Target, a DUF493 domain-containing protein from Flavobacteriales: MAENFNNLDFQEIPDNYHTKEEFYKKFKERLENVEKFPTPYMFKFIYPSSEETMNRVKEIFKDVNPTYNYKASKNRKYTSISVNILAEDADQVIAFYKQVAEIKDVIML

Starting minibinder: QNPLPEELLPERAYRLAQTSDKVARYLRENNPDPEEGRRRAEEFRAAVKNGDEKTLIKIAKELARQ

Predicted starting complex, target first:
């Protein structure tokens, strides 16, 4: 495997790839290199506390038998949610990131 | 059974940088000490601007544990 880690240009990260497809193609390659599917996979998101946002996240994952864990920040302005699934393949993981990316104000970790 | 495989840490840092304004706001607002919140937010923004991947990975790990 090449030294892709050392070739990243963080100063241009949001626009460093010509398309989001190029970013996800690289992510798929790395994910397949480190995991043998099916595998447990944990998503972690942080968002301004909102039942609407929580419900949108839960709707996205509803059909994959998710386990959720929530923690509100000390001032309760933000919620952290962990979503654990048994991921069938890398494409499934990427599809979930793409869907959550459409939700306003969600930090994806 | 590694919760954060090192090969995936650059991707986590990249996702954080893609929403850098949201992350900086979170770091300021989620700290009970406003001065420390500002310092952490500025550390993050500098790391994004300078391409400091090690600091971005450190911050991603801290956020993932919250």
């Amino acid at each position: 495997m090449a030294e892709n880690f050392n070739n990243l240009d963080f100063q241009e990260i949001p626009d460093n790839y010509h398309t989001k497809e190029e970013f996800y193609k690289k992510f798929k390659e790395r994910l397949e290199n480190v995991e043998k599917f099916p595998t447990p996979y944990m998503f972690k998101f942080i968002y301004p506390s909102s039942e609407e946002t929580m419900n949108r996240v839960k709707e996205i994952f509803k059909d994959v038998n998710p386990t959720y864990n929530y923690k509100a920040s000390k001032n309760r302005k933000y919620t952290s949610i962990s979503v654990n699934i048994l991921a069938e393949d890398a494409d499934q993981v990427i599809a979930f990131y793409k869907q959550v990316a459409e939700i306003k104000d969600v930090i994806m970790l | 059974q590694n919760p954060l495989p090192e090969e995936l840490l650059p991707e986590r840092a990249y996702r954080l940088a893609q929403t850098s304004d949201k992350v900086a706001r979170y770091l300021r607002e989620n700290n009970p000490d406003p001065e420390e919140g500002r310092r952490r937010a500025e550390e993050f923004r500098a790391a994004v601007k300078n391409g400091d991947e090690k600091t971005l990975i450190k911050i991603a790990k801290e956020l993932a544990r919250q």

All structures and binding effects here come from computer prediction, not laboratory measurement.

## Candidate 1

Q: With Leu8Phe, Glu11Gln and Tyr26Gln, does the binder become less sticky toward the target?

A: Yes, it is predicted to be less sticky. Originally, helix 1's Leu8 nestles against target Phe27, Leu31 and Val34, Glu11 pairs with target Arg30, and helix 2's Tyr26 covers target Ile46, Tyr78 and Ile107. The edited binder cannot be placed reliably, so the cause is unclear. The starting design remains the template, meaning the best so far.

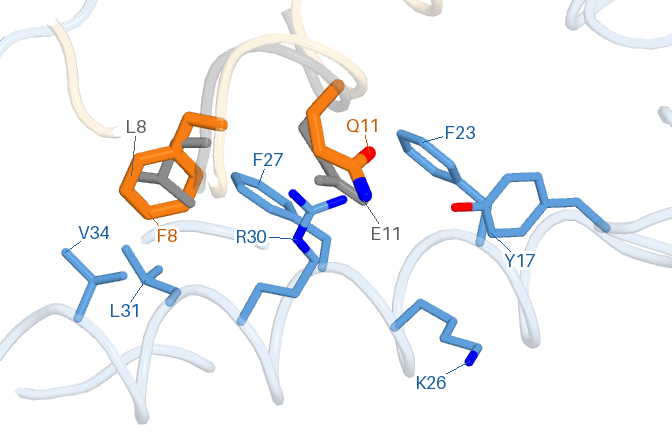
Leu8Phe and Glu11Gln near target Phe27, Arg30 and Leu31, with old side chains gray, new ones orange and target residues blue. Here and below, any dashes link polar atoms that lie close in one sampled model; a bond that most other predictions lack is treated as absent in the text.

## Candidate 2

Q: Is binding gained or reduced with Arg12Leu, Tyr14Met and Tyr26Val?

A: Greatly reduced, by prediction, and the template stays. In the template's helix 1, Arg12 touches target Leu109, and Tyr14 meets target Ile13, Tyr17 and Phe23. Losing two aromatic rings may cost packing, but no trustworthy pose emerges to show it.

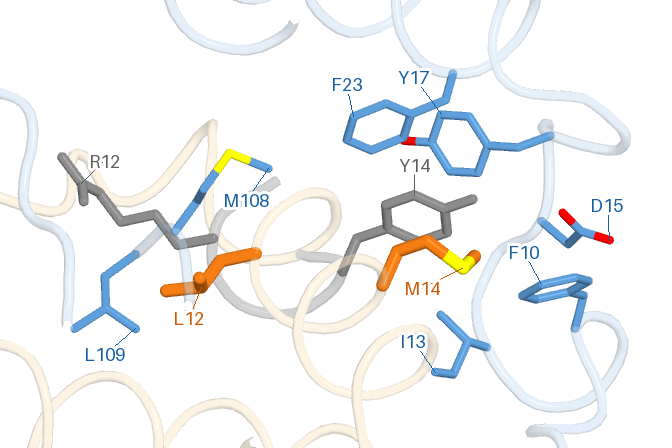
Tyr14Met and Arg12Leu near target Ile13, Phe23 and Leu109.

## Candidate 3

Q: Which direction does affinity move with Ala64Trp?

A: Upward, in the model. Ala64, in helix 4, offers only a backbone hydrogen bond to target Lys44. Tryptophan keeps it and lays its broad ring against target Met42, Lys44 and Leu109, apparently outweighing packing lost by binder Leu16 and Leu63. This becomes the template.

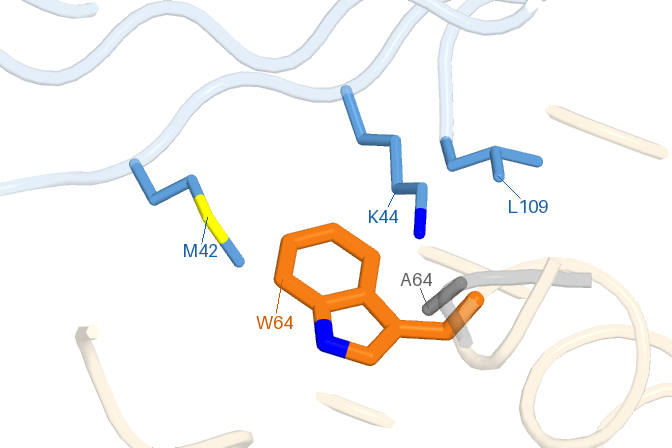
Ala64Trp beside target Met42, Lys44 and Leu109.

## Candidate 4

Q: What would you expect from Arg12Leu, Tyr14Gln and Tyr26Val?

A: Expect weaker binding, so the template stands. Leu12 still touches target Leu109 but cannot hydrogen-bond to its backbone as arginine does. Gln14 retains only target Phe23, and the short Val26 no longer reaches target Ile46. Thinner packing may be responsible.

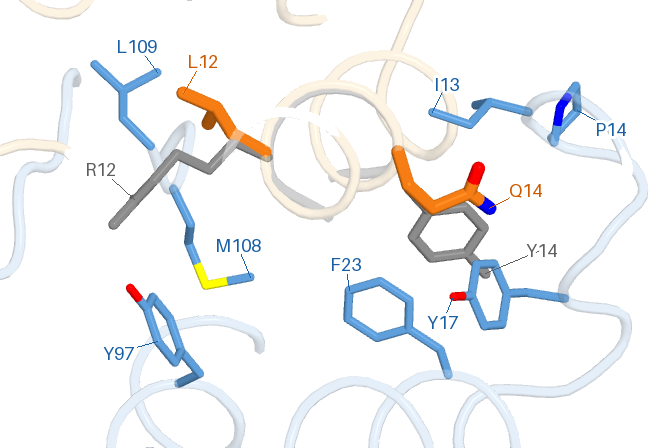
Tyr14Gln and Arg12Leu near target Tyr17, Phe23 and Leu109.

## Candidate 5

Q: Do Glu7Pro and Glu11Phe make the binder less sticky?

A: No, the prediction is much stickier. In helix 1, position 11 gives up a salt bridge to target Arg30 and a hydrogen bond to target Tyr17. Its new ring lies among target Tyr17, Phe23, Lys26, Phe27 and Arg30, whose rings and long carbon chains plausibly suit a nonpolar partner. Pro7 keeps target Val34 and adds packing and a backbone hydrogen bond with Arg30. Both edits enter the template and share the credit.

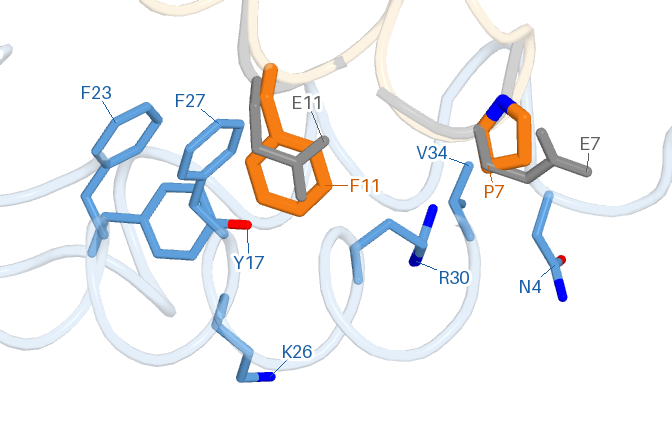
Glu11Phe and Glu7Pro near target Phe23, Phe27, Arg30 and Val34.

## Candidate 6

Q: Do Phe11Gln, Arg15Lys and Leu56Ile gain or reduce binding?

A: They sharply reduce predicted binding, and none is kept. Gln11 loses target Tyr17 and Lys26. In helix 1, Lys15 lacks arginine's contact with target Tyr97 and its hydrogen bonds to the backbone of target Met108 and Leu109. Helix 4's Ile56 leaves target Phe10. Any of these losses could contribute.

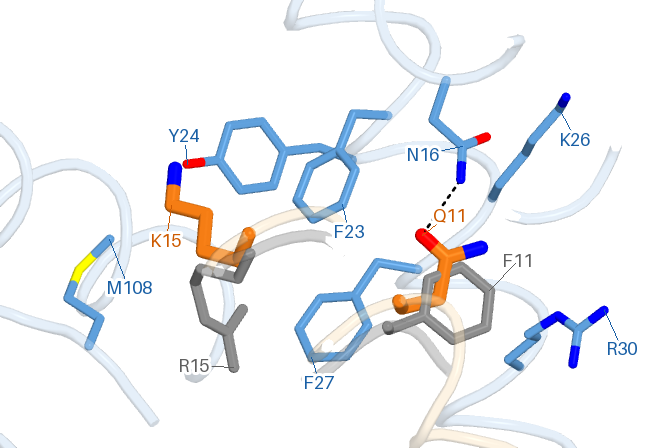
Phe11Gln and Arg15Lys near target Phe23, Phe27 and Met108.

## Candidate 7

Q: Which way does affinity go with Pro10His and Leu63Lys?

A: Steeply downward, as computed, so the template holds. Helix 1's His10 finds target Ile13, where proline has no lasting partner. In helix 4, Lys63 loses leucine's contact with target Leu109, while neighboring Trp64 loses target Met42 and its hydrogen bond to target Lys44. A charge may fit poorly in this greasy patch.

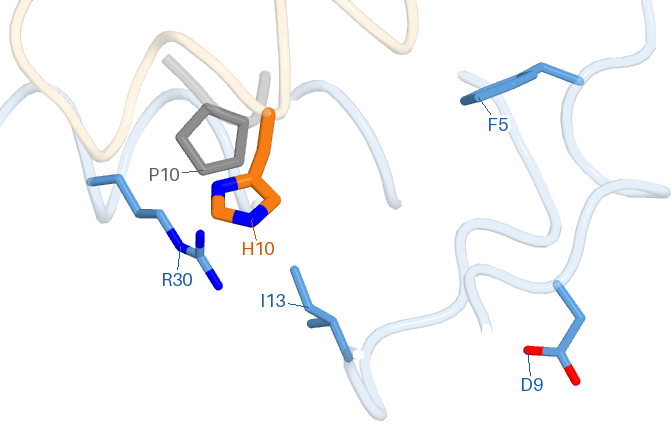
Pro10His near target Phe5, Asp9 and Ile13.

## Candidate 8

Q: What should we expect if Val48Ala and Lys49Glu are applied?

A: Expect roughly unchanged binding; neither is adopted. Both lie in helix 3, where Val48 only grazes target Phe10 and Lys49 has no regular partner. Neither replacement engages the target, so little seems at stake.

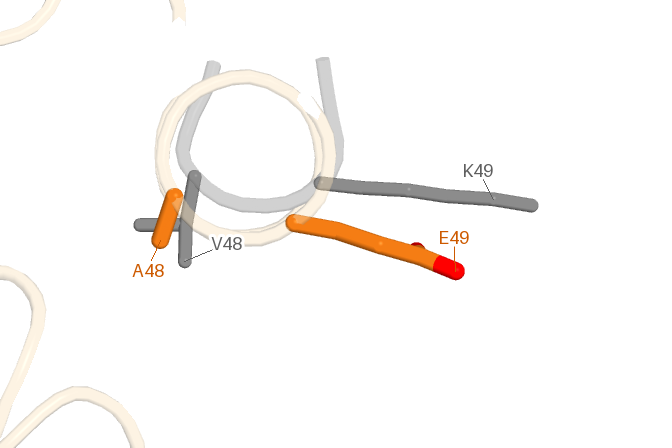
Val48Ala and Lys49Glu, with no target residue close enough to draw.

## Candidate 9

Q: With Phe11Asp, Tyr14Gln and Glu29Asp, does the binder lose stickiness?

A: Yes, in the prediction, and the template stays. Asp11 forms a salt bridge with target Arg30 but loses target Tyr17 and Lys26. Gln14 loses target Phe10 and Ile13, helix 2's Asp29 drops a hydrogen bond to target Tyr78, and the binder shifts. The charge pair apparently cannot offset these changes.

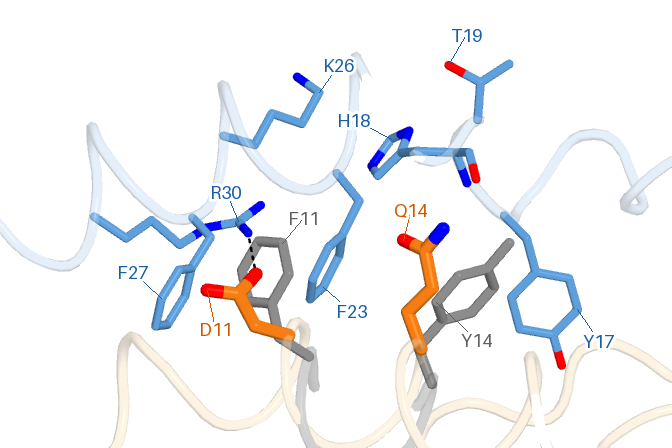
Phe11Asp and Tyr14Gln near target Tyr17, Phe23 and Arg30.

## Candidate 10

Q: Is binding gained or reduced with Phe11Ile, Tyr14Phe and Gly51Ala?

A: Reduced, the model suggests, leaving the template in place. Ile11 is nonpolar but misses target Arg30, and binder Leu8 loses target Phe27. Phe14 keeps tyrosine's partners and adds target Leu8, while Ala51, in a loop, merely brushes the target. Position 11 may need a ring's breadth as well as its greasiness.

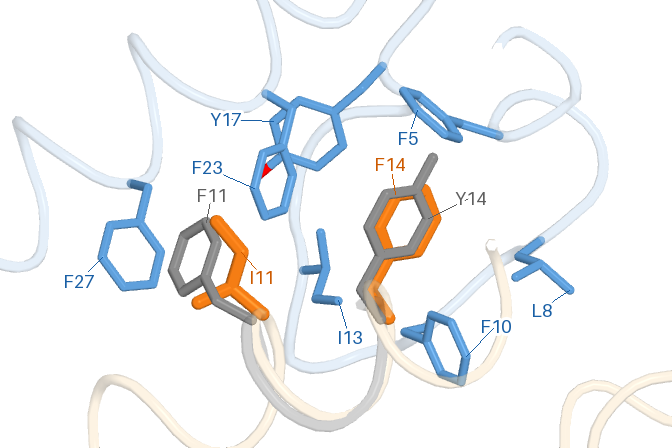
Tyr14Phe and Phe11Ile near target Ile13, Tyr17, Phe23 and Phe27.

## Candidate 11

Q: Where does affinity move with Pro7Glu, Glu53Gln and Trp64Ala?

A: Downward, by prediction, and the edits are dropped. Glu7 keeps proline's contacts, and helix 4's Gln53 still touches target Phe10. Ala64 surrenders the packing on target Met42, Lys44 and Leu109, the likeliest cause given candidate 3.

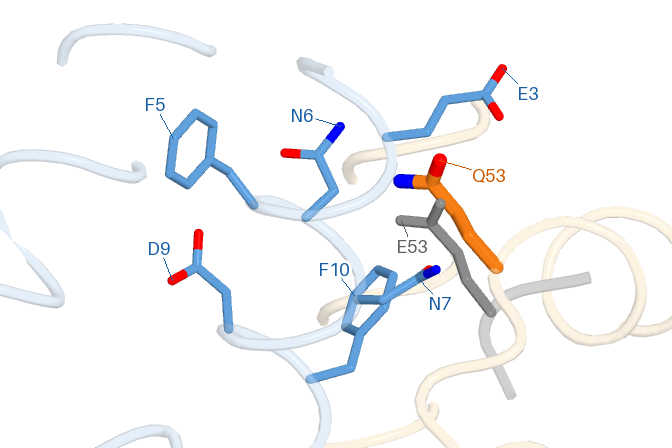
Glu53Gln near target Phe5, Asp9 and Phe10.

## Candidate 12

Q: What would you expect from Lys49Glu alone?

A: Expect about the same binding, with the template unchanged. This helix 3 position has no persistent target contact with either charge, which probably explains the indifference.

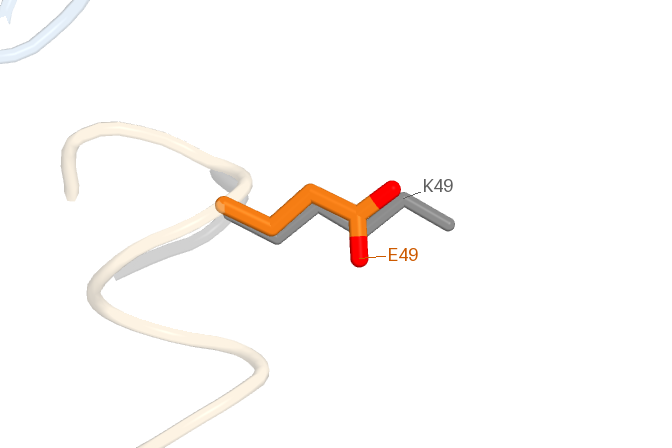
Lys49Glu, with no target residue near enough to show.

## Candidate 13

Q: Is the binder less sticky with Phe11Tyr and Glu29Asp?

A: No, it is modelled as about equally sticky, so the template remains. Tyr11 keeps most of phenylalanine's partners, trading target Tyr17 for Ile13, which suggests either ring serves. The shorter Asp29 loses its hydrogen bond to target Tyr78, while binder Asn30 settles against that residue.

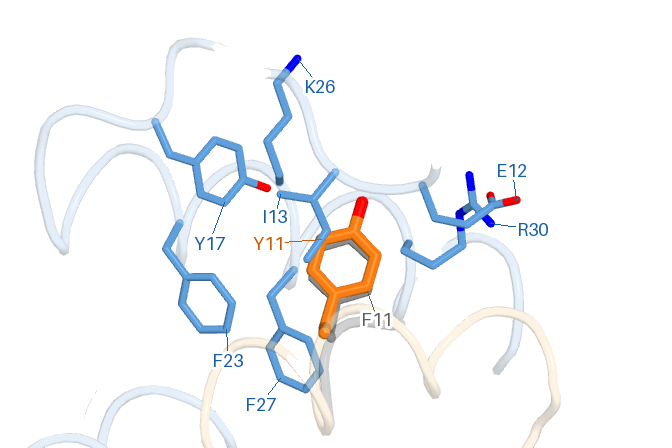
Phe11Tyr near target Ile13, Phe23, Phe27 and Arg30.

## Candidate 14

Q: Is binding gained or reduced with Arg12Leu, Tyr14Gln and Glu29Asp?

A: Gained, as predicted, and all three enter the template. Each sheds contacts, leaving Leu12 on target Leu109, Gln14 on target Phe23 and Asp29's backbone bonded to target Asn75. However, the binder shifts: its Arg15 hydrogen-bonds to target Tyr97, Leu16 regains Leu109 and Asn30 meets target Tyr78. This reseating may explain the gain. Unlike candidate 4, which shares two edits, this design has both Phe11 and Tyr26.

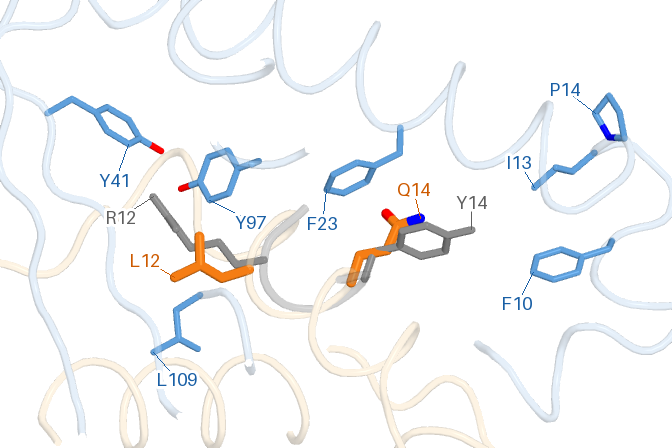
Tyr14Gln and Arg12Leu near target Phe23, Tyr97 and Leu109.

## Candidate 15

Q: Which direction does affinity take with Arg15Leu, Arg45Val and Lys49Glu?

A: Downward, as computed, so none carries forward. Leu15 preserves packing against target Phe23, Tyr97 and Met108 but cannot make arginine's hydrogen bonds to Tyr97 and the target Leu109 backbone. That is a plausible cost, since the two helix 3 positions have no stable target contacts before or after.

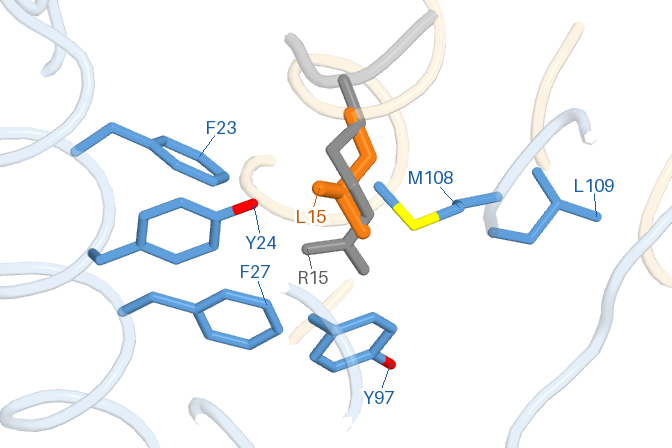
Arg15Leu near target Phe23, Tyr97, Met108 and Leu109.

## Candidate 16

Q: What would you expect with Arg15Leu and Thr19Lys?

A: Expect little change in binding; the template stays. Leu15 again lacks those hydrogen bonds, though it reaches target Phe27 as the binder shifts. Loop residue Thr19 has no steady partner, whereas Lys19 hydrogen-bonds to the backbone of target Ala101, Ile103 and Val106, perhaps compensating.

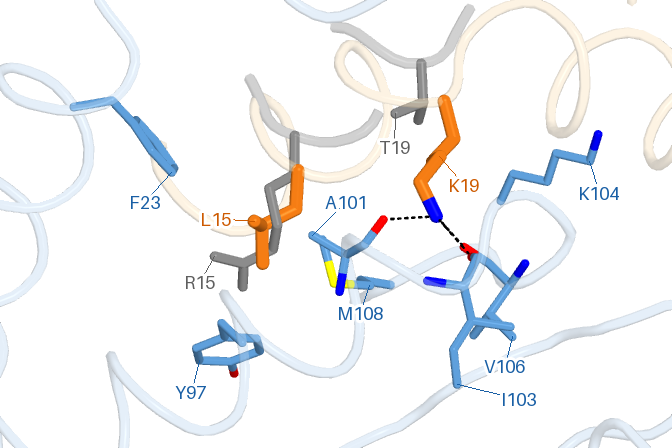
Arg15Leu and Thr19Lys near target Tyr97, Ala101, Ile103 and Val106.

## Candidate 17

Q: Does Lys49Glu make the current template less sticky?

A: No, predicted stickiness is about equal, and the edit is not kept. Neither side chain holds on to the target from helix 3, so reversing the charge seems immaterial.

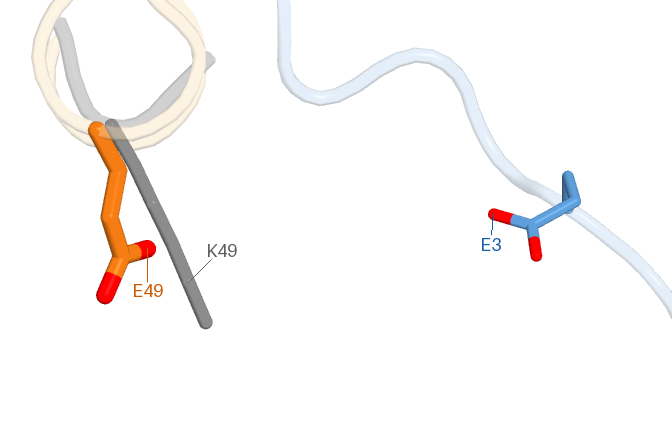
Lys49Glu with target Glu3.

## What the predictions favor

The best design is candidate 14, predicted to bind far better than the start, with a confidently modelled interface. It carries Glu7Pro, Glu11Phe, Arg12Leu, Tyr14Gln, Glu29Asp and Ala64Trp.

Final sequence: QNPLPEPLLPFLAQRLAQTSDKVARYLRDNNPDPEEGRRRAEEFRAAVKNGDEKTLIKIAKELWRQ

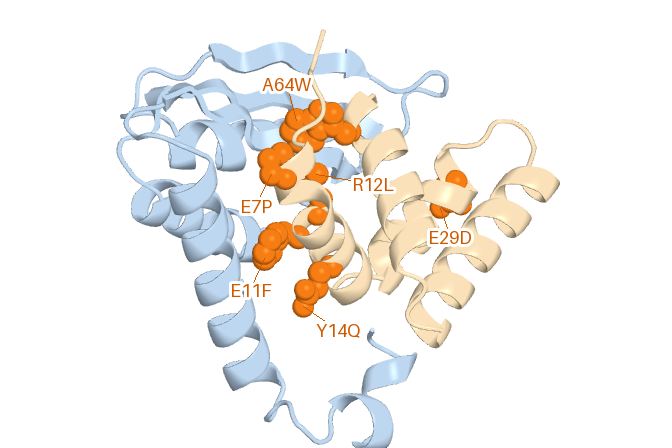
The final complex, with the target pale blue, the binder pale orange and side chains that differ from the start as orange spheres.

The predictions favor broad nonpolar packing. The binder does best with an aromatic ring at 11 against target Phe23, Lys26, Phe27 and Arg30, with Pro7 and Leu8 alongside. Tryptophan at 64, the only improvement isolated to one edit, covers target Met42, Lys44 and Leu109, while binder leucines 12, 16 and 63 also gather around Leu109. Binder Tyr26 spans target Ile46, Tyr78 and Ile107, and Arg15 supplies both packing and hydrogen bonds around target Tyr97 and Leu109. Binder position 14 can do without its ring, and 49 accepts either charge.

Judging mostly from combined edits, the predictions argue against nonaromatic residues at binder position 11, even for a salt bridge, and against shrinking 26 or 64, putting a charge at 63, or removing Arg15's hydrogen bonds without supplying others.